Residue replacements in a minibinder against a Psychromonas HD domain-containing protein

The target was an HD domain-containing protein from Psychromonas.

Target sequence: MNDISRIKNLAIDRYHGDRLGDNGPAHWDRAWENAKVLIPITKANATVVQLFCYLHDCCAVHDGHEPEHGPAAAFFIKQNKKLFSFLSALEFKLLVDACAGHTFHQLSQSPTIGTCWDADRLDLGRFGIYPQDAFFSTQAAKNPAIIERAYQNSIA

Starting minibinder: MSFSGMSEASSRLLFPLFLRFMDALQAVSASGGSEEARAELRRVIRENKRRTKAIVPRDRAAQ

A model of the two together, with the target as the first chain:
Amino acid sequence: MNDISRIKNLAIDRYHGDRLGDNGPAHWDRAWENAKVLIPITKANATVVQLFCYLHDCCAVHDGHEPEHGPAAAFFIKQNKKLFSFLSALEFKLLVDACAGHTFHQLSQSPTIGTCWDADRLDLGRFGIYPQDAFFSTQAAKNPAIIERAYQNSIA
Amino acid sequence: MSFSGMSEASSRLLFPLFLRFMDALQAVSASGGSEEARAELRRVIRENKRRTKAIVPRDRAAQ
């Protein structure tokens, strides 16, 4: 079992929110599907982006709308640094920063953090929101075909 | 405000849905996560899903 698959399994096992809810594992998988489309264009660090998709909401409770779940995910990662020993120091910092700040309003100039947040925000249709260009850090995500496919996946 | 690939008319219908979602989300934060605020957020999400599903296909058909 590779390191990323081990981390994903840990995130699922510890998830205390509604597993069938809007911020549960199905959302994580759709975010990764969105990220896989963006990464070849943005040249983001794929390992960091994939881990972000599985970890960014892993500390959510109830329906996952509490304001502290991003910082809680970042705290979990920092408290479990040994699980991430396969990451470089830069990769680890990018992952922590991406999780801590993954709000609907922040934008990033980092290709890796920007790709993380854009992949997540492409799934906003799960909340009845059609994503708009102003939400995105990367030019890659401002593509009508990418947005429409992600929207359709998020409402399926 | 412009949505990617959406007409200006559809964008004007979609933007209030986003504002309503943000208002309901802010109420959850302001109440410390009260069940009343969370129930209202869930109601807003359900309404927004119905309305967006009507707007997006109509806009695509018109273009």

All structures and binding effects described here were computed, and none was measured.

As far as binding goes, the first replacement, K49->E in the binder's second helix, was predicted to be highly detrimental. The lysine had hydrogen-bonded to the backbone of target R126 and rested against R126 and G128. With glutamate, the binder could not be placed reliably. Glutamate cannot donate that bond and would bring a negative charge near backbone carbonyls, which may explain the loss. The starting sequence stayed as the reference, the best design so far and the basis for the next.

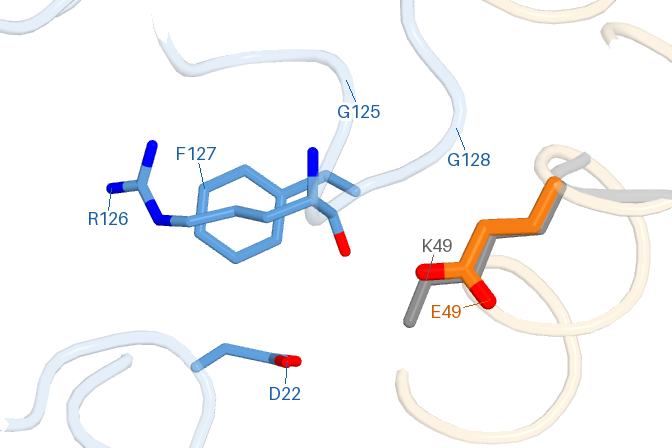
K49->E laid onto the earlier pose near target R126, F127 and G128, with the old side chain gray, the new one orange and target residues blue. Here and below, any dashes link polar atoms that lie close in one sampled model; some don't hold up in repeat predictions, and the text doesn't count them.

For I45->K, one turn earlier in that helix, the predicted call was much weaker binding than the reference. Isoleucine had sat against the ring of target F127, whereas the lysine design had no dependable binding pose. Putting a charge into a hydrophobic contact was the likely cost, and I45 stayed.

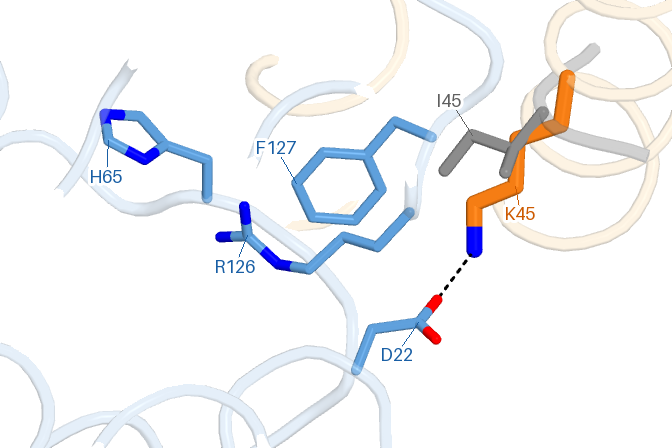
I45->K with target D22, H65, R126 and F127.

My read on F3->Y, in the binder's N-terminal loop, was a predicted gain in affinity. Tyrosine kept the phenylalanine's contacts with target Y130 and Q132, reached P131 and hydrogen-bonded to Q132. A ring with a polar tip seemed to suit this partly polar surface. Elsewhere, binder S2 gained contact with target D133 and binder F21 with target H65, while binder T52 switched its hydrogen bond from target G128 to Y151. This design became the reference.

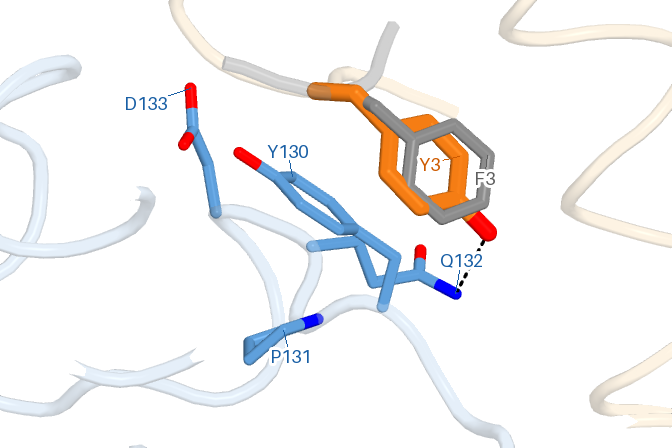
F3->Y with target Y130, P131, Q132 and D133.

Judged against that reference, S2->K in the same loop improved modelled binding. Lysine gave up serine's side-chain hydrogen bond to target D133 but still lay against it, with the bond between their backbones intact. Binder R38 also lost a salt bridge to target D63. The contacts did not explain the gain, though general attraction between lysine and the acidic D133 is plausible. K2 was carried forward with Y3.

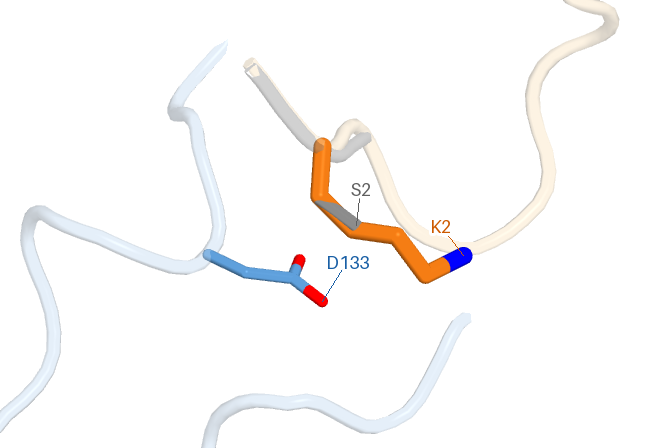
S2->K beside target D133.

Once T52->V was introduced in the second helix, the predicted interaction stayed about as strong. Threonine had touched and hydrogen-bonded to target Y151. Valine, similar in shape but nonpolar, leaned on target Y130 and Y151 without those bonds. Binder K53 gained a backbone hydrogen bond to Y151, and binder M22 lost touch with target H105. The gains and losses may have cancelled, and the reference kept T52.

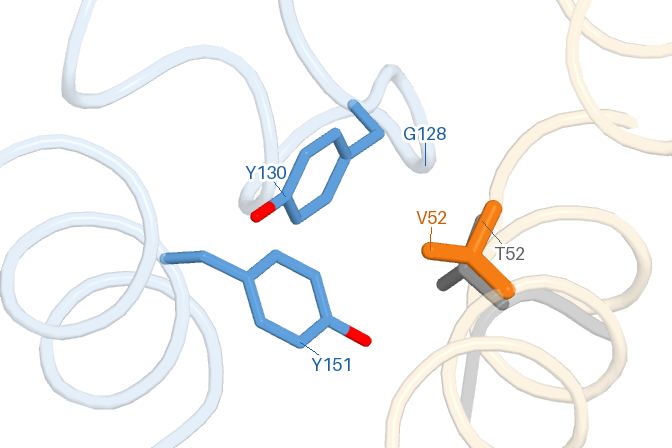
T52->V with target G128, Y130 and Y151.

With S4->G in the N-terminal loop, computed binding appeared diminished. Serine had hydrogen-bonded to target D133 through both backbone and side chain, and had touched target P144. Glycine retained only the backbone bond and probably made the loop more flexible as well. It was not kept.

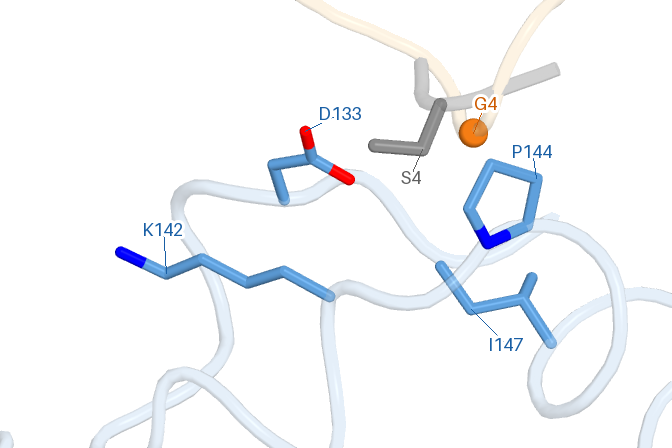
S4->G with target D133, K142, P144 and I147.

In terms of predicted binding, F21->L in the first helix was detrimental. Phenylalanine had spanned target F127 and I129, but leucine reached only I129, and binder M22 came away from target H105. Hydrophobicity alone was apparently not enough without the ring's reach, so F21 remained.

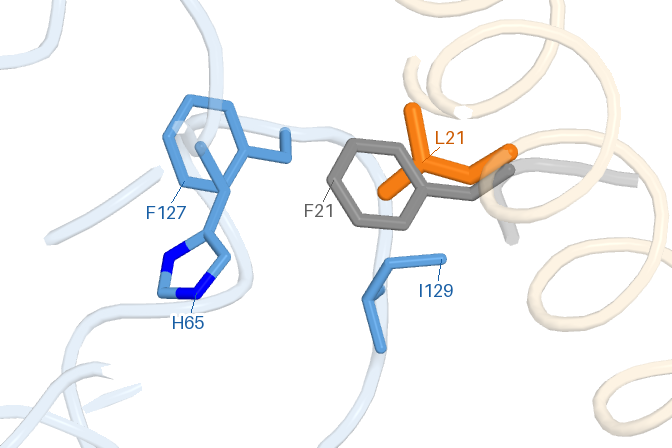
F21->L with target H65, F127 and I129.

The call on L17->F, also in the first helix, was weaker predicted binding. Leucine had only grazed target G128 and I129, and phenylalanine merely brushed G128. Binder R38 regained its salt bridge to target D63. These small changes gave no clear reason for the loss, although the bulkier ring may have fitted awkwardly. L17 stayed.

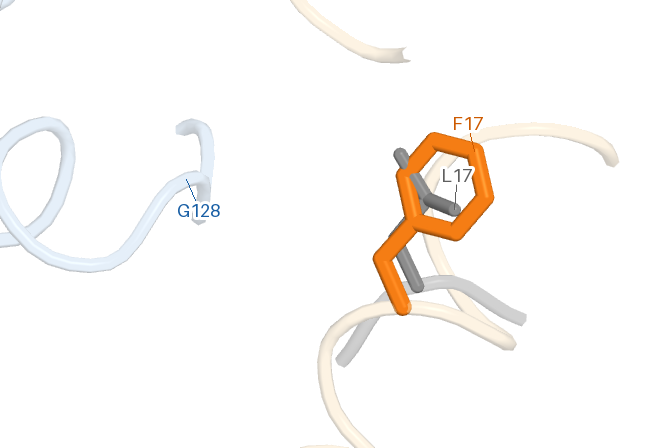
L17->F near target G128.

I read V56->N, late in the second helix, as an expected loss in affinity. Valine had nestled against target Y130 and Y151, while asparagine held no lasting contact with the target. Two aromatic rings presumably offered more to a compact hydrophobic side chain than to an amide that prefers water. The replacement was dropped.

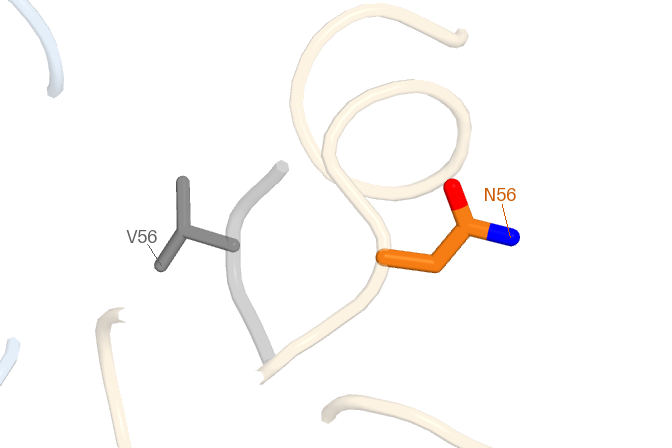
V56->N, with the old binder laid onto the new pose and no target residue near enough to draw.

Compared with the reference, L14->Q in the first helix greatly diminished modelled binding. Leucine's packing against target Y130 gave way to a hydrogen bond with that residue's backbone. In the binder's loop, K2 lost its hold on target D133, and Y3 left target P131. The new bond apparently could not repay the loss of a leucine that may also have supported the loop. L14 was retained.

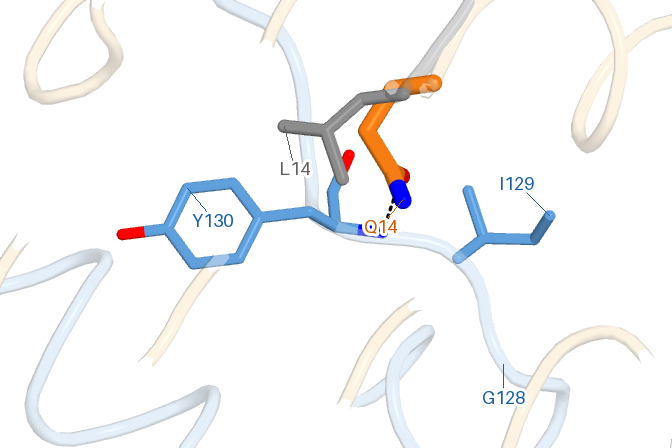
L14->Q with target G128, I129 and Y130.

Once Y3->D was introduced in the loop, the predicted interaction weakened. Tyrosine had covered target Y130, P131 and Q132, whereas aspartate hardly reached target D133. Binder K2 and S4 both lost their backbone bonds to D133. Removing the ring and bringing two acids together probably unseated the loop, and new contacts from binder F21, M22 and L25 to target F104 did not compensate. Y3 stayed.

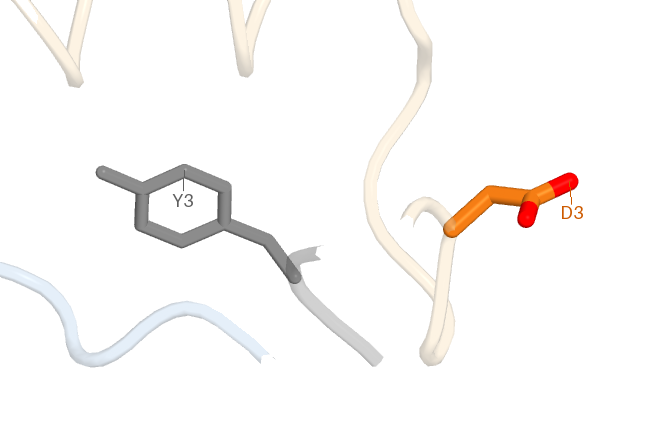
Y3->D, with the old binder superposed on the new pose and no target residue within drawing range.

In the presence of R38->Y, early in the second helix, computed binding appeared essentially unaffected. Arginine had touched and hydrogen-bonded to target H62 and formed a salt bridge with target E66. Tyrosine still lay against H62 and hydrogen-bonded to E66, suggesting that a positive charge was dispensable here. The reference kept R38.

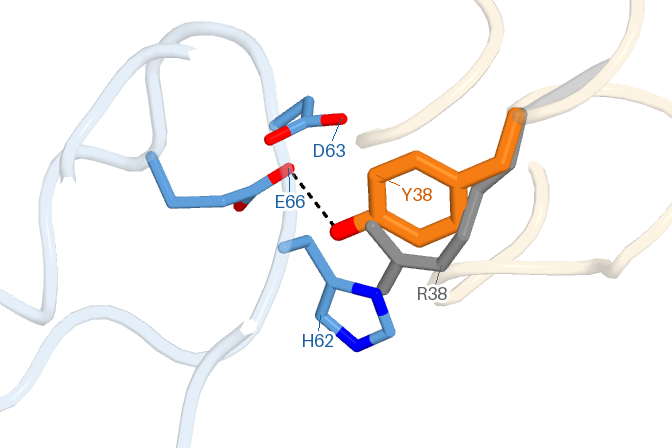
R38->Y with target H62, D63 and E66.

For binding the target, P57->E near the end of the second helix was predicted to be beneficial. Neither residue made a persistent target contact, but binder K53 gained a backbone hydrogen bond to target Y151. Proline disrupts helical hydrogen bonding, so its removal may have let this segment settle, though an effect of the added charge could not be excluded. E57 joined K2 and Y3 in the reference.

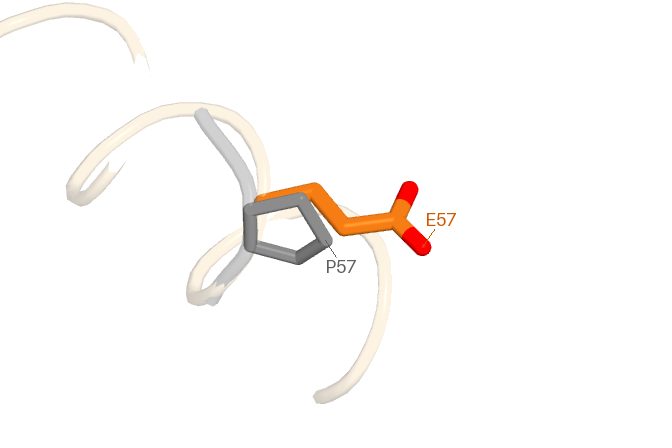
P57->E, with no target residue close enough to show.

For S4->W in the loop, the prediction was weaker binding than the new reference. Tryptophan touched target D133 and P144 and still hydrogen-bonded to D133 through its side chain. However, serine's backbone bond was gone, and binder K2 no longer rested against D133. Together with the glycine result, this suggested that a small polar side chain fitted best, and S4 was kept.

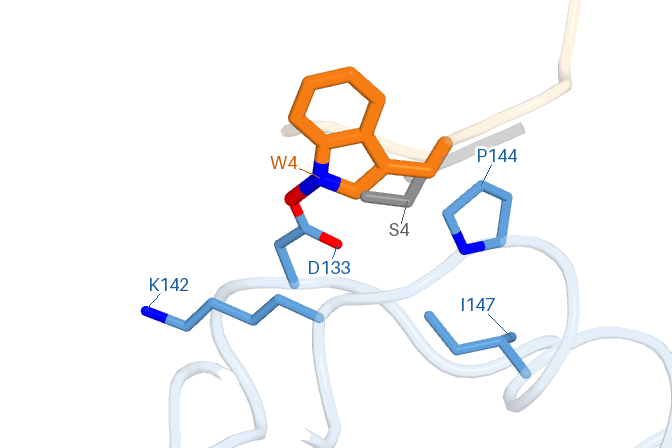
S4->W with target D133, K142, P144 and I147.

My read on I45->W in the second helix was a large loss in predicted affinity. Like isoleucine, tryptophan contacted target F127, but binder F18 lost target I129 and binder K49 lost its bond to the backbone of target R126. The large ring probably pushed neighbouring contacts apart. Neither added charge nor added bulk had been tolerated, and I45 remained.

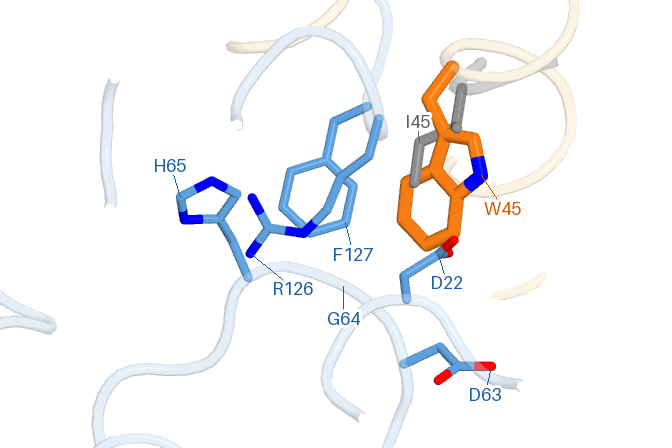
I45->W with target D63, H65, R126 and F127.

Judged against the reference, L14->R in the first helix gave far weaker modelled binding. Arginine still lay against target Y130, as leucine had, but binder Y3 lost that partner and binder K2 detached from target D133. Both polar replacements at this position had disturbed the loop, supporting the idea that leucine helped seat it. Arginine was not carried forward.

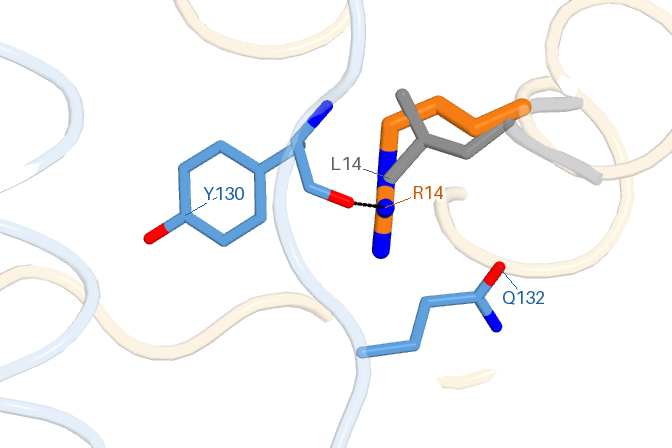
L14->R with target Y130 and Q132.

Once M1->T was introduced at the binder's N-terminus, predicted binding persisted about unchanged. Threonine rested on target Q132, which methionine had only skimmed, while binder K49 lost its hydrogen bond and packing with target R126. The changes may have offset each other, and they hinted that the earlier K49->E penalty involved more than one missing bond. M1 stayed.

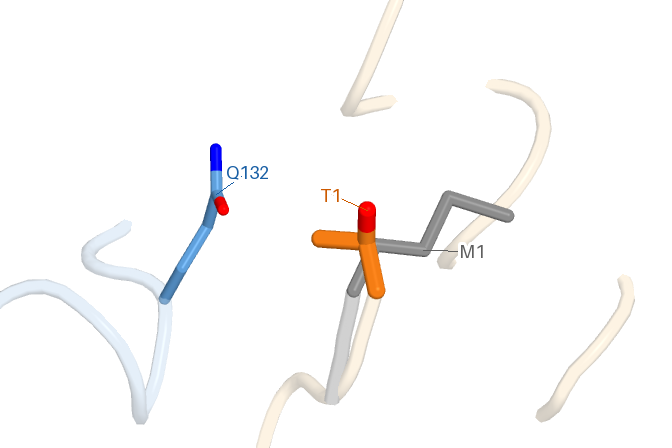
M1->T beside target Q132.

The best design overall carried S2->K/F3->Y/P57->E. It was predicted to bind far better than the starting minibinder, with a confidently modelled interface.

Final sequence: MKYSGMSEASSRLLFPLFLRFMDALQAVSASGGSEEARAELRRVIRENKRRTKAIVERDRAAQ

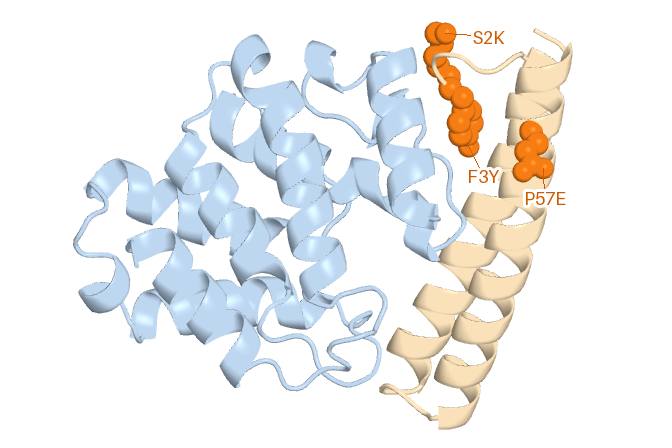
The final complex, with the target pale blue, the binder pale orange and the side chains changed by S2->K/F3->Y/P57->E as orange spheres.

Overall, the predictions favored well-fitted hydrophobic side chains against target F127, I129, Y130 and Y151. On the binder, that meant leucine at 14, an aromatic ring at 21, a moderately sized isoleucine at 45 and a compact valine at 56, flanked by lysine at 49 facing the backbone of target R126. Binder F18, against target I129 and F135, and binder R60, bonded to target Y130 and E148, also belonged to this interface but were never varied.

Along target Y130 to D133, the predictions favored a binder loop with lysine at 2, tyrosine at 3 and serine at 4, keeping its backbone bonds to D133. Glutamate was preferred over proline at binder position 57, while positions 1, 38 and 52 each tolerated the one alternative tried. The binder changes to avoid were polar or charged residues at 14, 45 and 56, acids at 3 and 49, extra bulk at 4, 17 and 45, and smaller side chains at 4 and 21.